The target is a BAH domain-containing protein from Pentapetalae.

Target sequence: MAKTRPGRRDLDSYTIRGTNKVVRAGDCVLMRPSDNNTAPYVAHVEKIEADNRSNIKVRVRWYYRPEESMGGRRQFHGAKELFLSDHYDVQSAHTIEGKCTVHSFKNYTKLENVGTEDYYCRFEYKAATGAFTPDRVAVYCKCEMPYNPDDLMVSSCLCEHDH

Starting binder sequence: DFDANFDFDDLEGMISRGQFIFLIRALKAIASQLADDGENSAEAQRILSQLSFIERMYSSGFMSQSSAKKRLRALMRMLQRIRQQ

Folding the sequences together gives this model.
Amino acid sequence: MAKTRPGRRDLDSYTIRGTNKVVRAGDCVLMRPSDNNTAPYVAHVEKIEADNRSNIKVRVRWYYRPEESMGGRRQFHGAKELFLSDHYDVQSAHTIEGKCTVHSFKNYTKLENVGTEDYYCRFEYKAATGAFTPDRVAVYCKCEMPYNPDDLMVSSCLCEHDH
Amino acid sequence: DFDANFDFDDLEGMISRGQFIFLIRALKAIASQLADDGENSAEAQRILSQLSFIERMYSSGFMSQSSAKKRLRALMRMLQRIRQQ
Repeated sequence: MAKTRPGRRDLDSYTIRGTNKVVRAGDCVLMRPSDNNTAPYVAHVEKIEADNRSNIKVRVRWYYRPEESMGGRRQFHGAKELFLSDHYDVQSAHTIEGKCTVHSFKNYTKLENVGTEDYYCRFEYKAATGAFTPDRVAVYCKCEMPYNPDDLMVSSCLCEHDH
Repeated sequence: DFDANFDFDDLEGMISRGQFIFLIRALKAIASQLADDGENSAEAQRILSQLSFIERMYSSGFMSQSSAKKRLRALMRMLQRIRQQ
């Protein structure tokens, strides 16, 4: 007997409609809302399921852009920076328009060319409180503070925090 | 307008999409007024940005009403604190 949750059946993969691109749990995807007037959202695929009507659903964990966070975009946030939120959701797999890569910060800074589907993440974000992980002061208040990887003039150890 | 009779517990059940969007927009109007009043404008602006994000995600179908309610409760408490200052 297949292992299922109430009303749902686990799937190993989903092929994006009109393409040969295959999505599996652990992949990051671009998902476009039906209103189609904004940039797509980025999500981490946690699980792929078929419901009892054979509609394919994905369980996702949303990435947020810095301007979508309580604290807003700060000067050390890069254009391709995302936060891994604590916001989980279930969506139709049909909203997936493509795959993307959310790199670690270290790997992102090693890229020779940043593609349109390349992002990075170095913080987890709790949406209800605005808290970040890591929550250490070194992120904001030490000379070892994070830097904006888009800033080609960086290298100096300067405290550009708001004290 | 909105704040006089609002009881957040009235959101325990699901309400219509239009009524929920109206609620979010009413909260945005309050936050916008507080942002214009100067003394707590930075915090009110951040709350307004959060309400705009929630409205967009909910309207797109990418945030459930249940999930949005949880976030709105926190934002409403923050708005109430600002108004009482």

All structures and binding effects described here come from prediction, and none has been measured.

In round 1, the binder sequence containing F62I + L75Y is predicted to bind far more loosely than the starting design, which remains the working design. Binder F62 lies in a loop and nestles among target M31, R32, P33, Y41, W62, Q91 and T95, whereas L75, in helix 4, has no steady partner. The variant has no reliable pose. Isoleucine may fill the pocket poorly, or tyrosine may crowd helix 4.

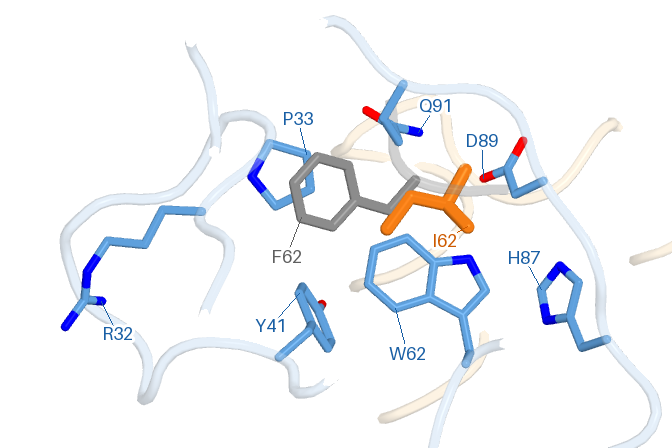
F62I is shown with target P33, Y41 and W62, with the old side chain gray, the new one orange and target residues blue. These views use one predicted model apiece and draw its polar contacts as dashes; some don't hold up in repeat predictions, and the text doesn't count them.

Round 2 evaluates F53N + S60N + F62M, which greatly hurts predicted binding and is discarded. In helix 3, binder F53 rests against target Y64 and E68, and binder S60 against target P33. No clear binding arrangement emerges, and removing two aromatic rings at once plausibly costs too much nonpolar surface.

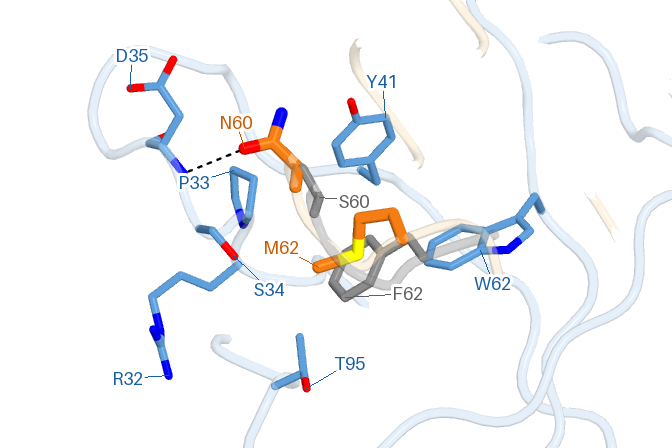
F62M and S60N appear beside target P33, S34, Y41 and W62.

In round 3, the modelled interaction between the target and the R46K + F62P variant suffers badly, so the working design stands. Binder R46, in helix 3, only grazes target M70 and G71, and lysine preserves its charge. The pose is uncertain, but proline is the likelier culprit, since it removes the aromatic ring and constrains the loop backbone.

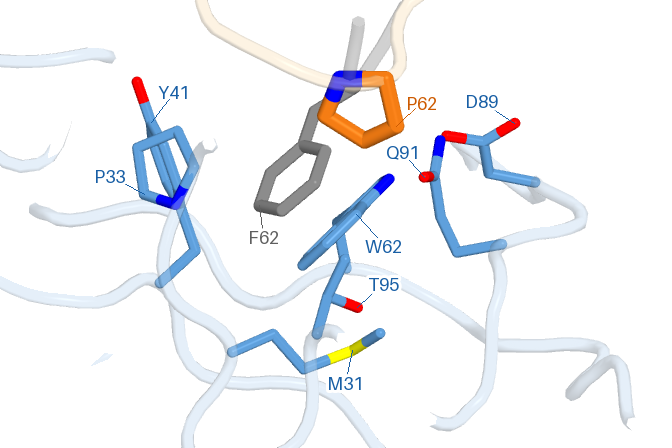
F62P is overlaid on the earlier pose, near target P33, Y41 and W62.

Should round 4's R46Q + R71G + L75F be adopted, the target is expected to be held much more weakly, and the set is dropped. Binder R71, in helix 4, hydrogen-bonds to target Y64. Glycine cannot do this and tends to destabilize helices, although without a dependable pose the other substitutions cannot be cleared.

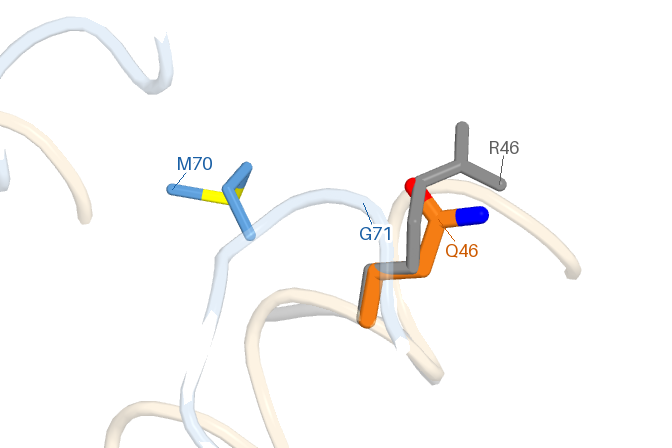
R46Q is overlaid on the earlier pose, next to target M70 and G71.

With F62H + R71I + A74M in round 5, computed binding comes out about equal to that of the working design, which is retained. Binder H62 keeps contact with target Y41 and W62 and hydrogen-bonds to the target R32 backbone, but touches less of the pocket. Binder I71 trades the bond to target Y64 for packing on target A127. Binder M74, replacing a helix 4 alanine with no steady contact, reaches target M70, A128 and T129. Gains and losses may cancel.

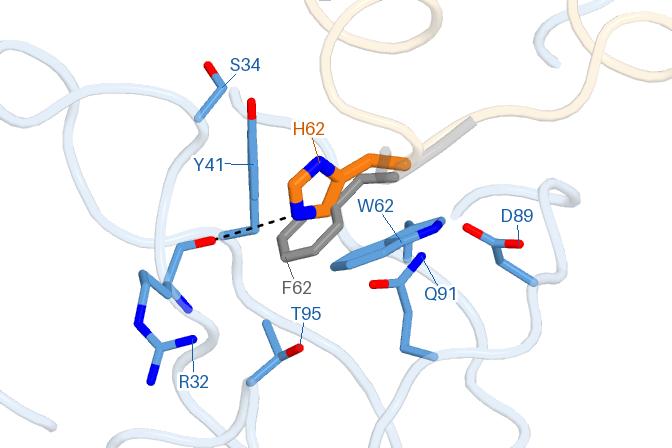
F62H is drawn with target R32, Y41 and W62.

For round 6, the model estimates that Q50M + R71K sharply diminishes binding, and neither is kept. Binder Q50, in helix 3, hydrogen-bonds to the backbone of target E68 and S69 while leaning on M70. The variant cannot be placed with confidence. Methionine offers similar length without the amide, so losing those bonds is a reasonable explanation.

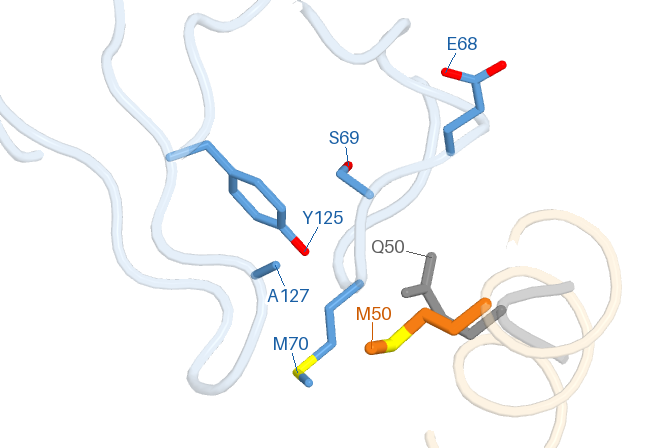
Q50M is shown near target E68, S69 and M70.

In round 7, the sequence containing M57L + R71E + M78F is predicted to bind far more loosely and is set aside. Binder M57, in helix 3, lies against target Y41 and W62, while binder M78, in helix 4, has no steady contact. No trustworthy pose results. Branched leucine may fit the aromatic surface less well than flexible methionine, and the charge reversal at binder position 71 may also matter.

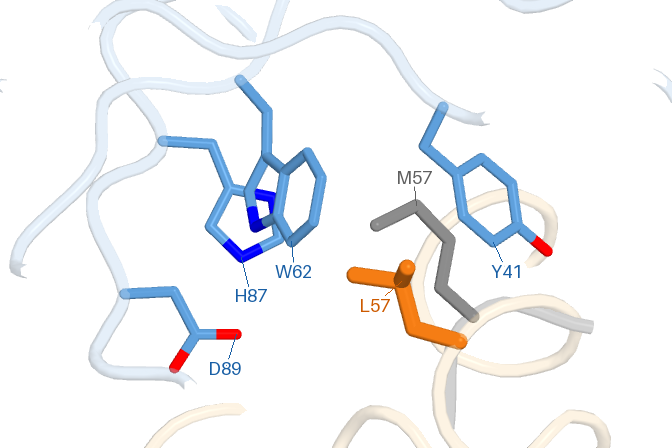
M57L appears with target Y41, W62 and H87.

Round 8 evaluates E43R + Q84D, which helps predicted binding and gives a new working design. Neither binder position, 43 in helix 3 or 84 in helix 4, steadily touches the target before or after. Binder R71 gains packing on target A127, but the contacts do not really explain the improvement.

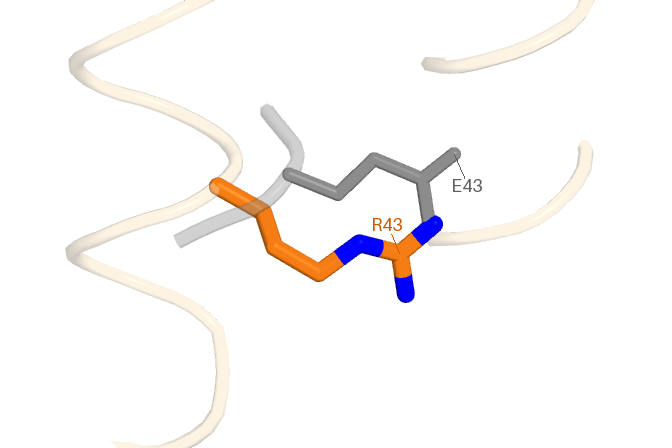
E43R is shown with no target residue close enough to draw.

In round 9, the computed interaction between the target and the R46I + F62H + L75Y variant suffers severely, leaving the working design unchanged. In that design, binder R46 rests on target G71 and binder L75 on target M70, while the variant has no settled pose. Because H62 is tolerated in round 5, suspicion falls on its companions, especially as every set with an aromatic residue at binder position 75 has fared badly.

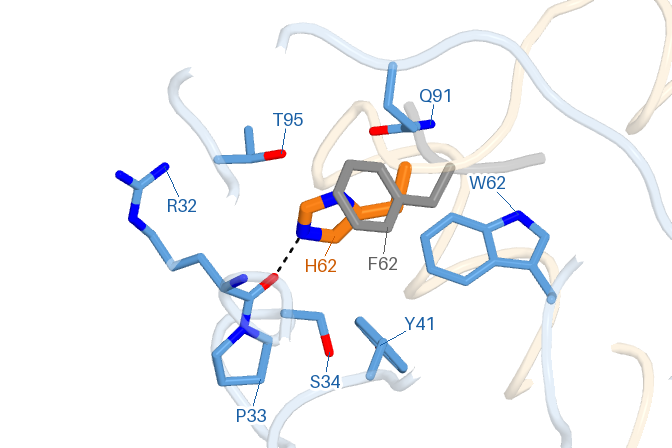
F62H is shown among target R32, P33, Y41 and W62.

Should R46A + F53Y + F62L be adopted in round 10, the target is expected to be held far more weakly, so all three are discarded. The side chains at binder positions 46 and 62 shrink, and the ring facing target Y64 and E68 gains a hydroxyl that may be hard to accommodate. With no reliable pose, these effects cannot be separated.

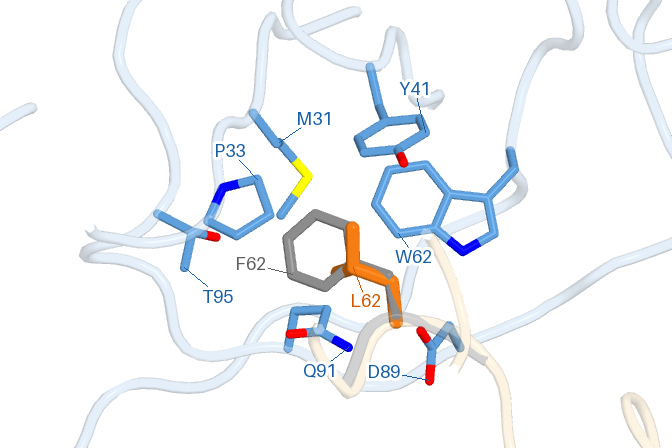
F62L is overlaid on the earlier pose, beside target P33, Y41 and W62.

With R46Q + S49N + R71L in round 11, predicted binding comes out stronger, and this becomes the working design. Binder L71 gives up the hydrogen bond to target Y64 but packs on both A127 and A128, and binder A74 now meets target A128. Binder Q46 only brushes target M70 and G71, and position 49, in helix 3, still has no steady partner. A compact nonpolar side chain plausibly suits the target's alanines, though leucine's contribution is not isolated.

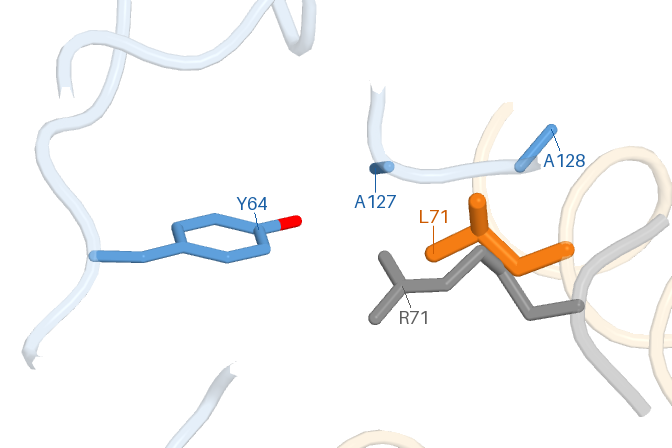
R71L is drawn with target Y64, A127 and A128.

For round 12, the model estimates that S67R + L71F greatly diminishes binding, and the pair is rejected. Binder S67, in helix 4, lightly touches target H87, Y88 and D89, whereas arginine packs on H87 and hydrogen-bonds to the D86 backbone. Binder F71 adds target Y64 to leucine's partners, while binder A74 loses target A128. These mostly added contacts do not account for the decline, although the larger side chains may strain the fit.

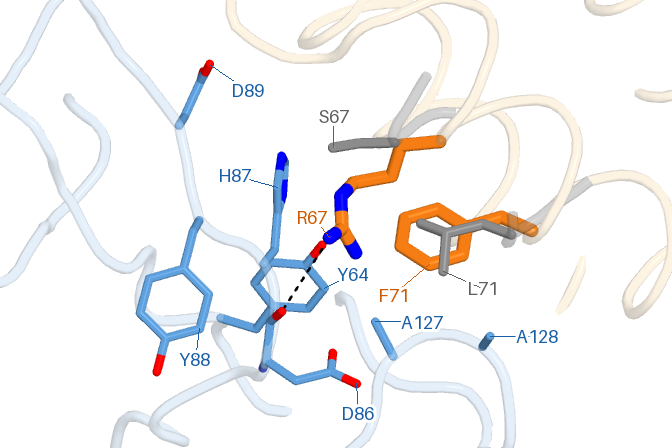
L71F and S67R appear with target Y64, D86, H87, A127 and A128.

In round 13, the sequence containing Q50W + M57L + L71M is predicted to bind much more loosely and is not kept. The working design has binder Q50 against target S69 and M70, and binder M57 against target Y41, W62 and H87. The variant's placement is uncertain. Tryptophan may be too large for glutamine's site, and M57L again accompanies a steep loss.

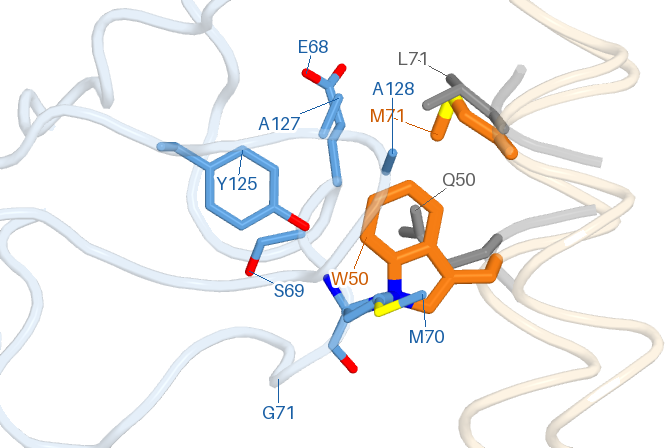
Q50W and L71M are shown near target S69, M70, A127 and A128.

Round 14 evaluates Q46E + F53Y + A74L, which badly hurts modelled binding, so the working design stays. No dependable pose is found. F53Y recurs from round 10, consistent with an unwelcome hydroxyl near target Y64 and E68, but the new charge at binder position 46 or the added bulk facing target A128 could also be responsible.

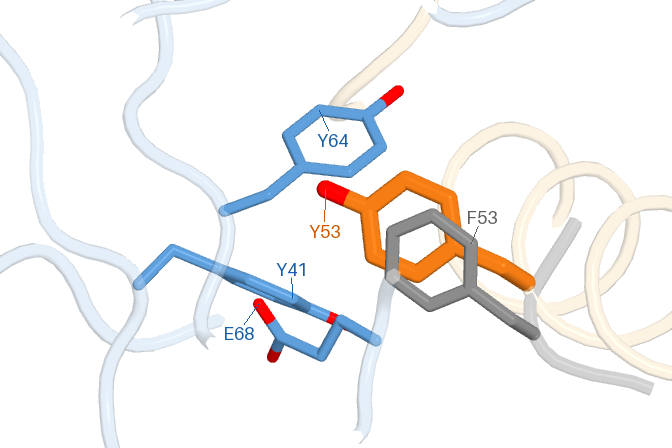
F53Y is drawn beside target Y41, Y64 and E68.

In round 15, the predicted interaction between the target and the M63L + S67L + M78G variant suffers heavily, and the set is dropped. Binder M63, in the loop, packs on target H87, which L63 scarcely reaches, although L67 now rests there. Binder G78 loses methionine's contact with target M70 and may loosen helix 4, while binder F62 loses target T95. Thinner packing is a plausible cause.

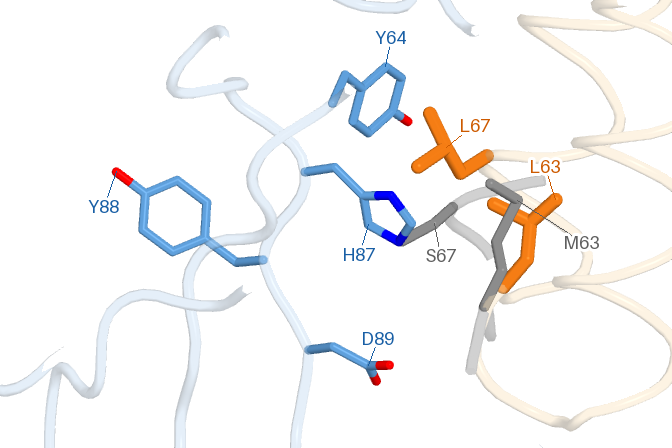
S67L and M63L appear with target H87, Y88 and D89.

Should round 16's D10E + S60D + M63I be adopted, the target is expected to be held more tightly, and these substitutions enter the working design. Binder D60 keeps serine's contact with target P33 and adds packing and a hydrogen bond to Y41, whose hydroxyl is a natural partner for a carboxylate. Binder I63 preserves packing on target H87, and position 10, in helix 1, makes no steady contact.

Elsewhere, binder N49 gains a hydrogen bond to the target M70 backbone and binder Q50 gains one to target Y125, while binder G61 loses its bond to target Q91. D60 offers the most direct explanation, but it is not tested alone.

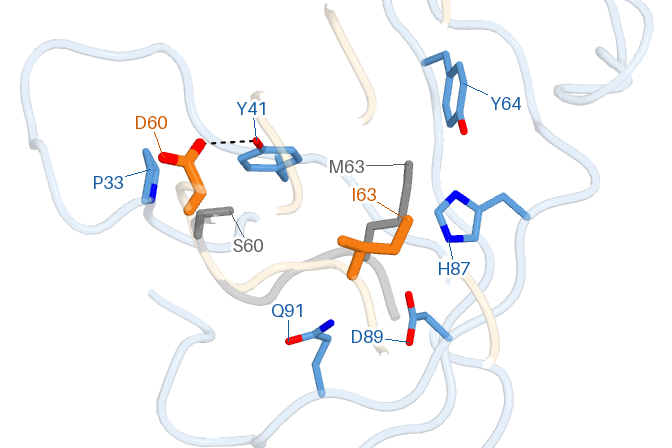
S60D and M63I are shown with target P33, Y41 and H87.

With Q50F + A74V + M78W in round 17, computed binding comes out far weaker than for the working design, which is kept. Binder F50 packs on target Y64, M70 and A127 but forfeits glutamine's hydrogen bonds to the E68 backbone and Y125. Binder V74 sits more firmly on target A128, binder W78 touches target T129 instead of M70, and binder N49 loses its bond to target M70. Extra nonpolar contact apparently cannot replace these polar links.

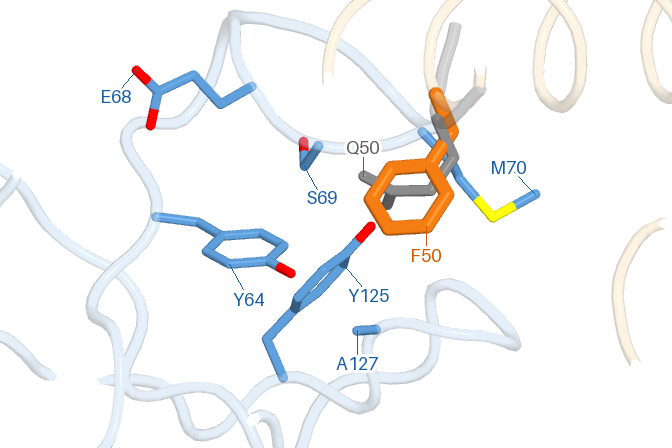
Q50F is drawn among target Y64, E68, M70, Y125 and A127.

For round 18, the model estimates that R43E + F62L leaves binding essentially unchanged, so the working design is retained. Binder E43 loses a hydrogen bond that R43 by now makes to the target T129 backbone. Binder L62 still packs on target P33, Y41, W62 and T95, though no longer on M31 or R32. Neither that bond nor an aromatic ring at binder position 62 appears essential in this setting.

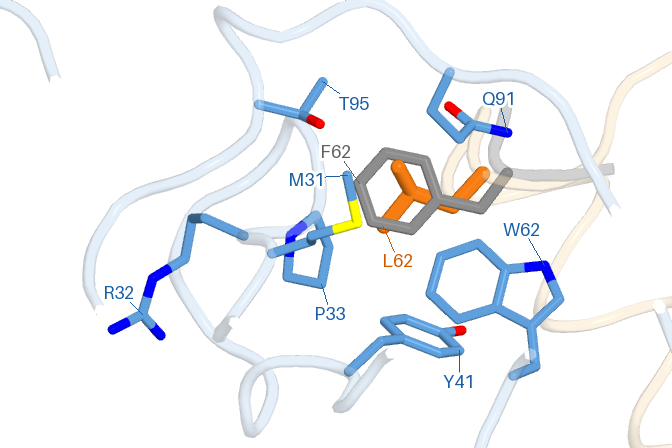
F62L is shown with target P33, Y41, W62 and T95.

The best design overall is that of round 16, which carries D10E + E43R + R46Q + S49N + S60D + M63I + R71L + Q84D. It has a confidently modelled interface and is predicted to bind far better than the starting design.

Final binder sequence: DFDANFDFDELEGMISRGQFIFLIRALKAIASQLADDGENSARAQQILNQLSFIERMYSDGFISQSSAKKLLRALMRMLQRIRDQ

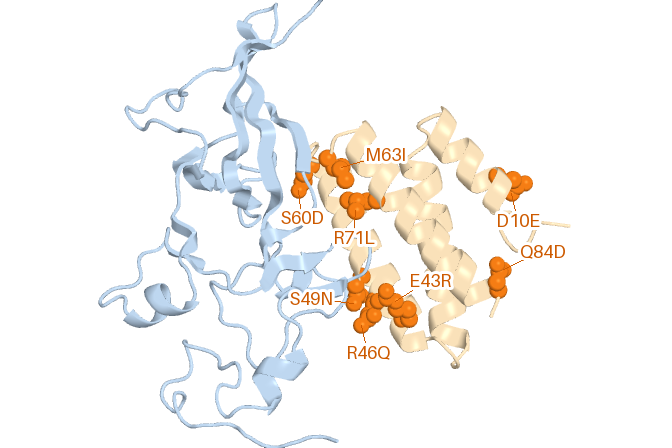
The final complex has the target in pale blue, the binder in pale orange and the side chains that differ from the start as orange spheres.

The predictions favor a binder that covers the target's aromatic surface at Y41, W62 and Y64 with F53, M57 and F62, although histidine or leucine can serve at position 62 in some combinations. They also favor medium-sized aliphatic side chains nearby, with binder I63 on target H87, L71 on target A127 and A128, L75 on target A128, and M78 on target M70.

Around this packing, the favored design places polar partners. Binder Q50 bonds to the target E68 backbone and Y125, N49 to the target M70 backbone, and D60 to target Y41. Binder R56 forms a salt bridge with target E68, and binder S64 and S67 bond to target D89.

Since substitutions are always tested in groups, the warnings are inferences. The predictions disfavor sets with nonpolar replacements for binder Q50, asparagine or tyrosine at 53, leucine at 57, proline at 62, bulky residues at 67, and glycine or aromatic rings at 71 and 78, as well as aromatic rings at 75.